User: The target's only cysteine sits on a strand within the site, beside loops and helices. The target is a glycosyl transferase family 1 domain-containing protein from unclassified Ignavibacteria, possibly just one domain of it.

Target sequence: MEYLSIADVCIAPDQPNGLNEYLTLIKVMEYMKAKKPFVSFDLKETRDLAKGSGLYADSLDDFIQKILKIIDDPQLAAKLGKEGKAIIENEYLWEHSEKKLLSLYTKLLQ

Starting minibinder: MDEELREELERLVEEALRAARRRGDSKGERSRRVTRILSVVIEAVEEGRYELAIKILSAFLRRL

A model of the two together, with the target as the first chain:
């Protein structure tokens, strides 16, 4: 996504259902590669992948408040982005995450 | 319908830009916050989520 180089805080605003879970995982992996903090809705798969590199919301109001939290705290933003990049740069974790995404994608298309 | 949402978003963007230009921002902190929130607003608009973009920017302006 060409807008990642501009954004200081990224969003994955898809509600957690069906194919949106896959889309959320793809977005989150791209954000972690770009060393960008993000906010998404709370999904076990996303939380297991990205761990402490993003903020996870349980409602639309919570989602918006977490965006504002990162906007107001540049040190938090940097910490989240750094952690996400470190997770992705671990070749072992990245390879497992990619295989997990492909497996989930294959299941959803059946 | 989309035109009403677009017009409302444009009004809010103008309000945010006016806030970024106000005096009393000698270290540029307010201007940087406006720039950051507008990048999130652009992200939402690119996904076709105009109502989300409006909600995000409205919430930001109320805290500003």
């Amino acid at each position: 996504m060409e807008y990642l180089s501009i954004a200081d805080v990224c969003i994955a605003p898809d509600q957690p259902n069906g194919l949106n879970e896959y889309l959320t995982l793809i977005k989150v992996m791209e954000y972690m590669k770009a060393k960008k903090p993000f906010v998404s809705f709370d999904l076990k798969e996303t939380r297991d992948l990205a761990k402490g590199s993003g903020l996870y919301a349980d409602s639309l109001d919570d989602f918006i408040q977490k965006i504002l939290k990162i906007i107001d705290d540049p040190q938090l933003a940097a910490k989240l982005g750094k952690e996400g990049k470190a997770i992705i740069e671990n070749e072992y974790l990245w390879e497992h995450s990619e295989k997990k995404l492909l497996s989930l994608y294959t299941k959803l298309l059946q | 319908m989309d035109e009403e949402l677009r017009e409302e978003l444009e009004r809010l963007v103008e309000e945010a830009l006016r806030a970024a230009r106000r005096r009393g921002d000698s270290k540029g902190e307010r201007s940087r916050r406006v720039t950051r929130i507008l990048s999130v607003v652009i992200e939402a608009v690119e996904e076709g989520r105009y109502e989300l973009a409006i909600k995000i920017l409205s919430a930001f302006l109320r805290r500003l």

How does the binder sit?

Reply: Its second helix runs past target residues D8 to P13 and touches I71, while its third meets the target helix bearing I67 and L68. Every structure and binding effect here is a computed estimate, presumably reasonable but never measured.

User: What does E43Q do in the second helix?

Reply: Predicted binding is stronger, making this the best design so far. The glutamate hydrogen-bonds to target Y31 and the backbone of I11. Glutamine gives up Y31 but bonds to the backbone of both V9 and I11, still resting against C10 and I11. Its amide can donate as well as accept hydrogen bonds, which probably suits this exposed backbone.

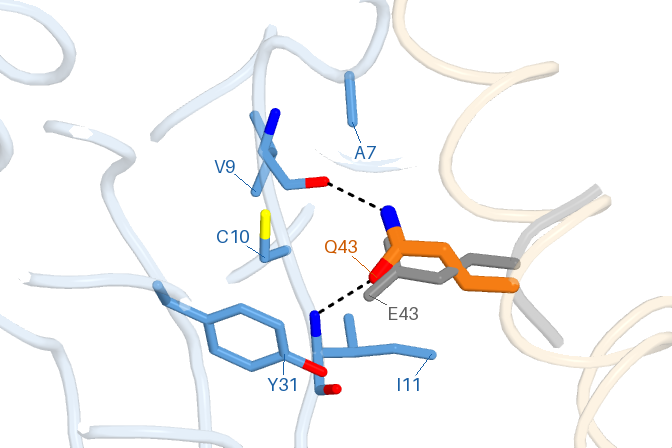
E43Q near target V9, C10, I11 and Y31, with the old side chain gray, the new one orange and target residues blue. Only one of the repeated predictions is pictured each time, with dashes for its possible hydrogen bonds; some don't hold up in repeat predictions, and the text doesn't count them.

User: What about V40F+Q43R on top of that?

Reply: Predicted binding is much weaker, and no reliable pose emerges. Binder V40 nestles among target V9, I11 and I67, where phenylalanine may be too bulky, while arginine replaces the backbone-binding amide. Either edit could be responsible.

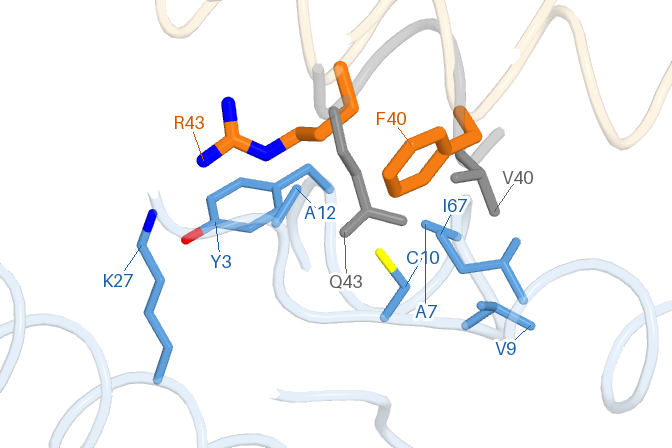
V40F+Q43R near target V9, C10, K27 and I67.

User: And E47D, in the same helix?

Reply: Predicted binding is about the same, so E47 stays. Aspartate keeps the salt bridge to target K27, loses contact with P13 and no longer sits near the like-charged D14. Those effects may cancel.

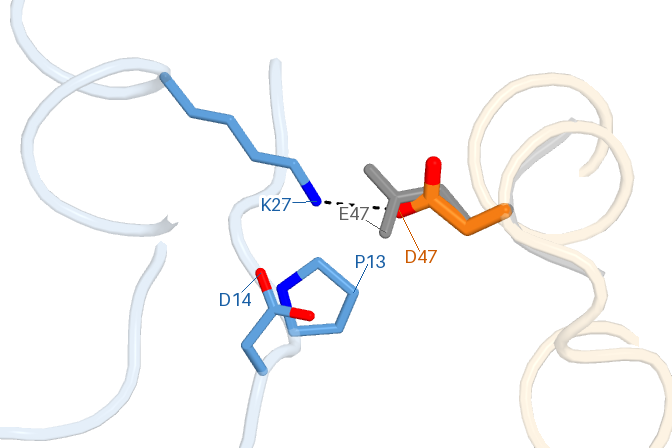
E47D with target P13, D14 and K27.

User: How does A44Y+K55W fare?

Reply: It leaves predicted binding far weaker, with no dependable pose. Binder A44, in the second helix, only grazes target I11, and K55, in the third, leans on target L60. Large rings may crowd the interface, though this step cannot say which matters.

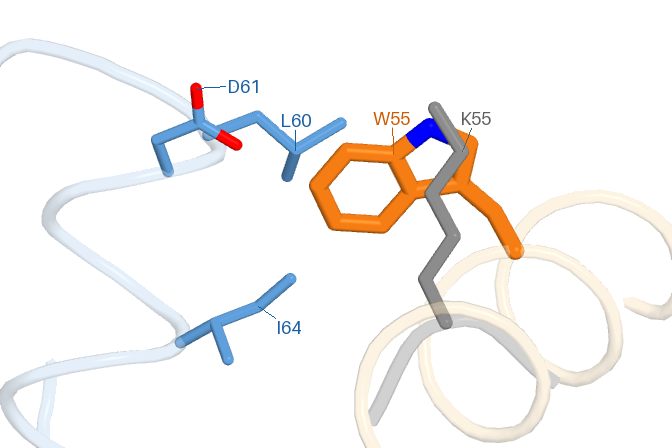
K55W beside target L60, D61 and I64.

User: What comes of D2E+I42E?

Reply: Stronger predicted binding, and the pair joins the best design so far. Neither position, in the first and second helices respectively, touches the target consistently before or after. The contacts do not explain the gain, and neither edit can be credited alone.

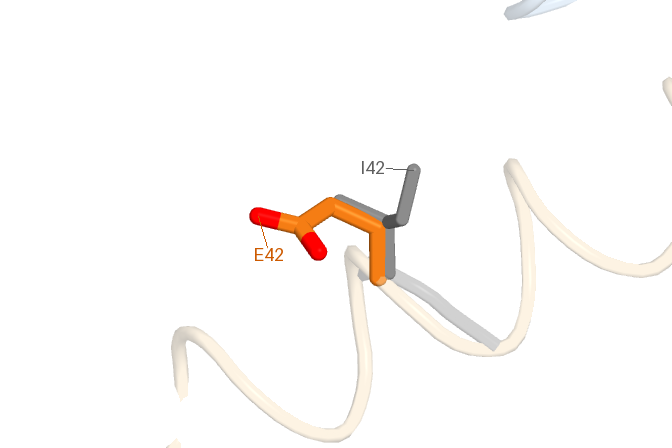
I42E, with no target residue close enough to draw.

User: What happens with L52A in the third helix?

Reply: The model predicts much weaker binding and settles on no convincing pose. The leucine lies against target P13, and alanine is probably too short to cover that nonpolar ring. It may also support the binder's own fold less well.

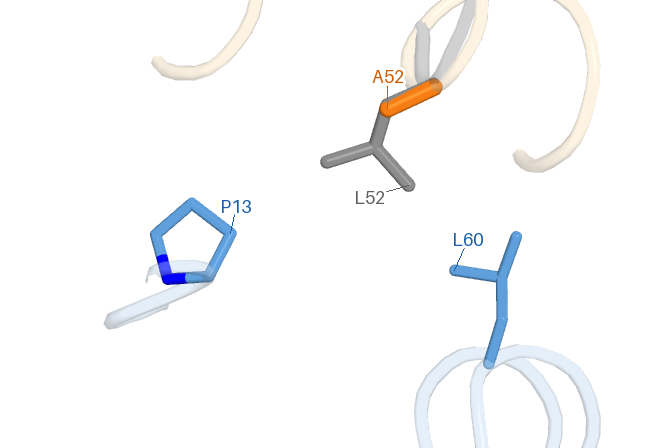
L52A laid onto the earlier design's pose, with target P13 and L60.

User: And Q43V+I56M?

Reply: Predicted binding weakens sharply. Valine touches target I11, but its side chain cannot make the glutamine's hydrogen bonds. In the third helix, methionine meets target I64 where isoleucine met I67. Both changes could contribute.

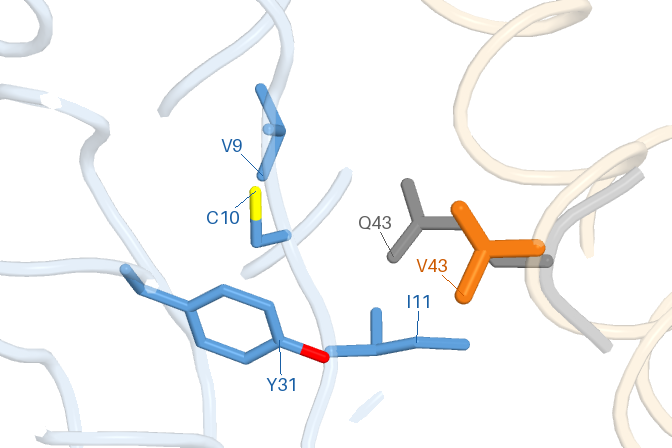
Q43V with target V9, C10, I11 and Y31.

User: Does S39G change anything?

Reply: Predicted binding is essentially unchanged, and S39 is retained. This second-helix serine only brushes target A7 and D8, and glycine makes no lasting contact, so there seems little to lose.

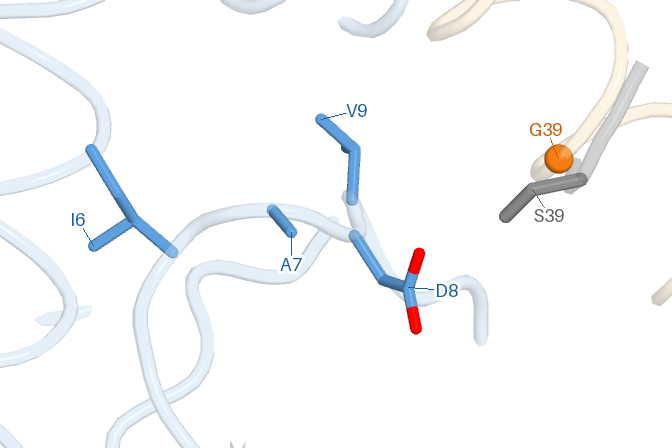
S39G near target A7, D8 and V9.

User: What about V40L+E47K?

Reply: That gives far weaker predicted binding, without a trustworthy pose. Leucine may overfill the space among target V9, I11 and I67, and lysine puts a positive charge where the glutamate paired with target K27. Both larger replacements for V40 come with a second edit, so a size limit remains a guess.

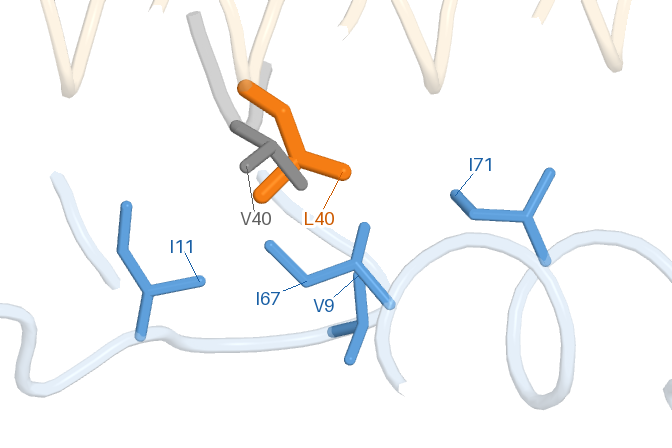
V40L with target V9, I11, I67 and I71.

User: How does Q43M do by itself?

Reply: Predicted binding is much weaker. Methionine lies against target C10, I11 and Y31, but the hydrogen bonds to the V9 and I11 backbone are gone. This isolated edit suggests that nonpolar contact cannot replace them.

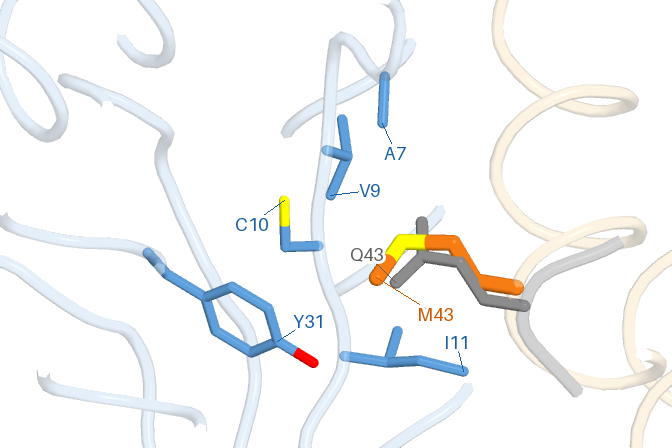
Q43M with target V9, C10, I11 and Y31.

User: And R36F, earlier in that helix?

Reply: It brings a large drop in predicted binding. Phenylalanine still touches target D8 and I71, but the arginine's salt bridge to D8 disappears. Binder S39 gains contact with target A7, apparently too little to make up for the missing charge pair.

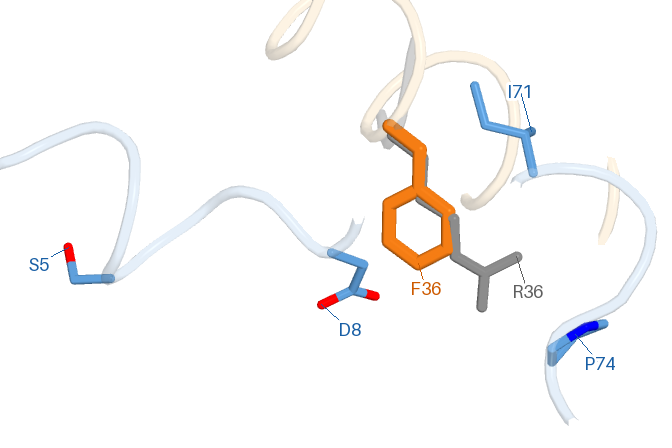
R36F with target D8, I71 and P74.

User: What does R63Q do at the end of the third helix?

Reply: Binding is predicted to be far weaker. The arginine hydrogen-bonds to target Q65 and rests on L68, whereas glutamine holds no consistent contact. The pose shifts, with binder R33 leaving target I71 and binder V40 leaving target V9. The long arginine probably helps fix the binder's orientation.

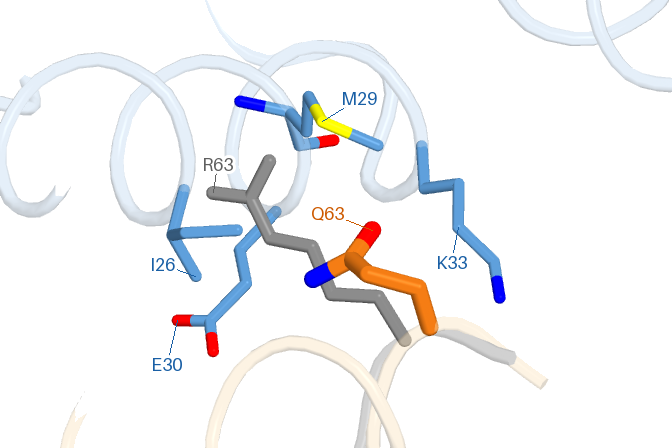
R63Q with the old binder laid onto the new pose, showing target I26, M29, E30 and K33.

User: What is the result of Q43L+F60M?

Reply: Much weaker predicted binding. Leucine reaches target Y3, A7, C10 and I11 but loses the backbone hydrogen bonds, as methionine did there. In the third helix, M60 only skims target L68, which the phenylalanine covered, and binder R33 slips off target I71. The cost cannot be divided between the edits.

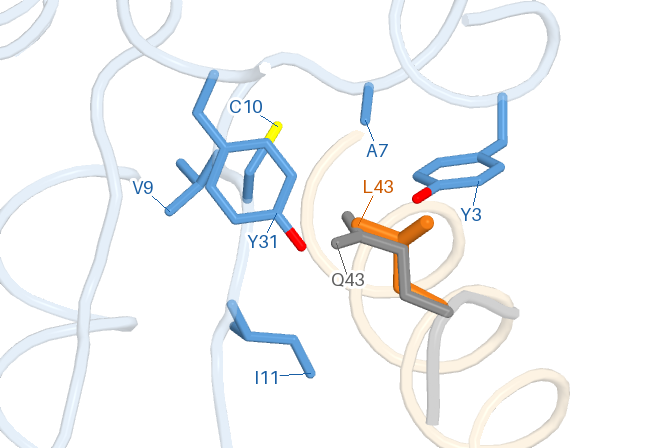
Q43L with target Y3, A7, C10 and I11.

User: And R36E+F60L?

Reply: Predicted binding is weaker. Glutamate still touches target D8 and I71, but like charges replace the salt bridge, and the new leucine hardly reaches target L68. Binder R33 and V40 lose contact with target I71 and V9 respectively. A new hydrogen bond from binder R32 to the I71 backbone might explain why the drop is smaller than with R36F.

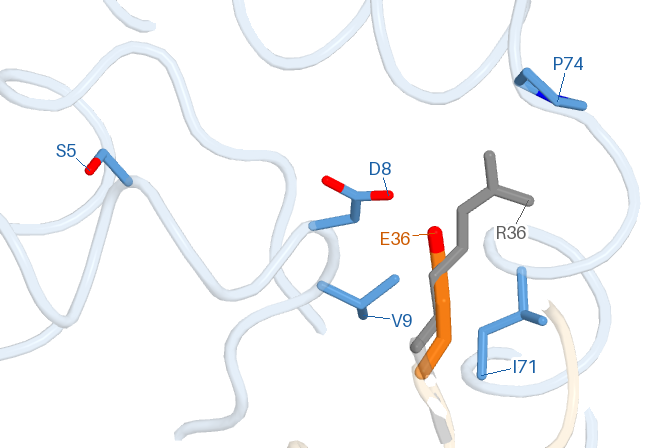
R36E with target D8, V9 and I71.

User: How does E47M+K55L turn out?

Reply: Predicted binding strengthens, so this becomes the best design so far. Methionine gives up the salt bridge to target K27 but lies against I11, P13 and K27, and removes a negative charge near D14. Binder L55 only grazes target L60 and I64, where the lysine leaned on L60. Nonpolar contact at position 47 is a plausible cause, but neither edit is tested alone.

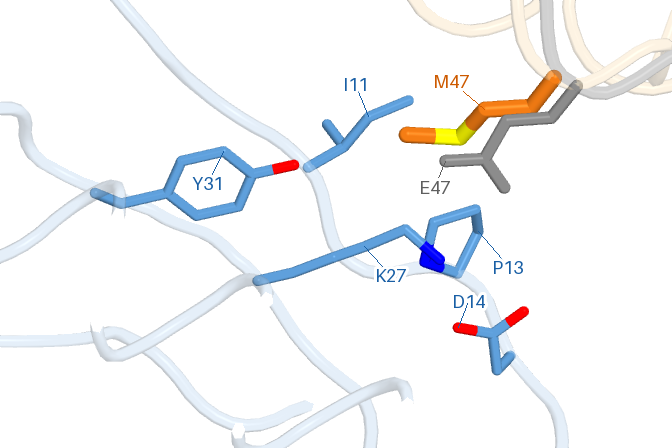
E47M with target I11, P13, D14 and K27.

User: What about S26P+R49Q, both in loops?

Reply: Predicted binding hardly moves, and neither edit is kept. Position 26 has no regular target contact either way. At 49, the arginine's hydrogen bond to the backbone of target P13 gives way to glutamine resting against that proline, possibly an even trade.

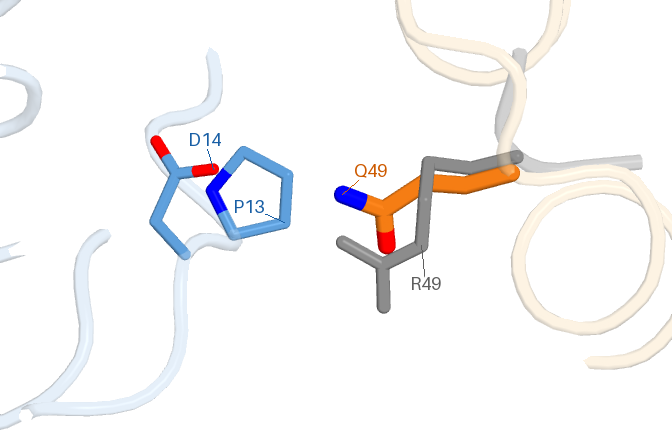
R49Q with target P13 and D14.

User: And T35R, in the second helix?

Reply: It makes no real difference to predicted binding, so T35 stays. Neither side chain engages the target steadily, which fits the result.

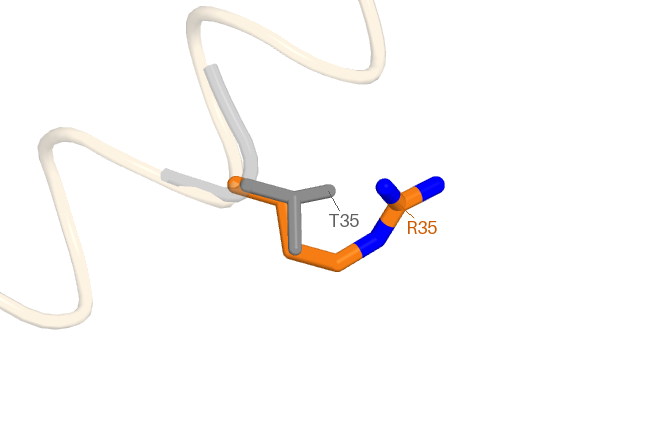
T35R, with no target residue near enough to show.

User: Which design comes out best, and what does this target want?

Reply: The best carries D2E+I42E+E43Q+E47M+K55L. Its predicted binding is much stronger than at the start, and its modelled interface is confident.

Final sequence: MEEELREELERLVEEALRAARRRGDSKGERSRRVTRILSVVEQAVEMGRYELAILILSAFLRRL

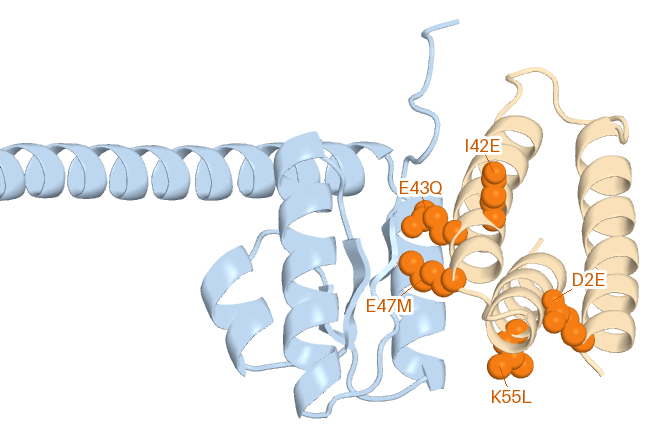
The whole final complex, with the target pale blue, the binder pale orange and side chains that differ from the start as orange spheres.

The predictions favor a nonpolar center with well-placed polar anchors. Binder position 43 does best with glutamine, bonding to the backbone of target V9 and I11. Arginine is favored at 36, pairing with target D8, and at 63, which finally reaches target Q65, L68 and D72. Binder R33 also pairs with D72.

Among the nonpolar positions, L52 against target P13 has the most direct support. Binder I37 covers target I71, V40 fits among V9, I11 and I67, I56 meets I67, F60 meets L68, and M47 spans I11, P13 and K27. Of these, I37 is untested, and the other residues are judged only through paired edits.

The predictions argue against nonpolar side chains at 43, giving up the arginines at 36 or 63, and trimming 52 to alanine. More tentatively, they discourage extra bulk at 40, large rings at 44 or 55, lysine at 47 and losing the ring at 60.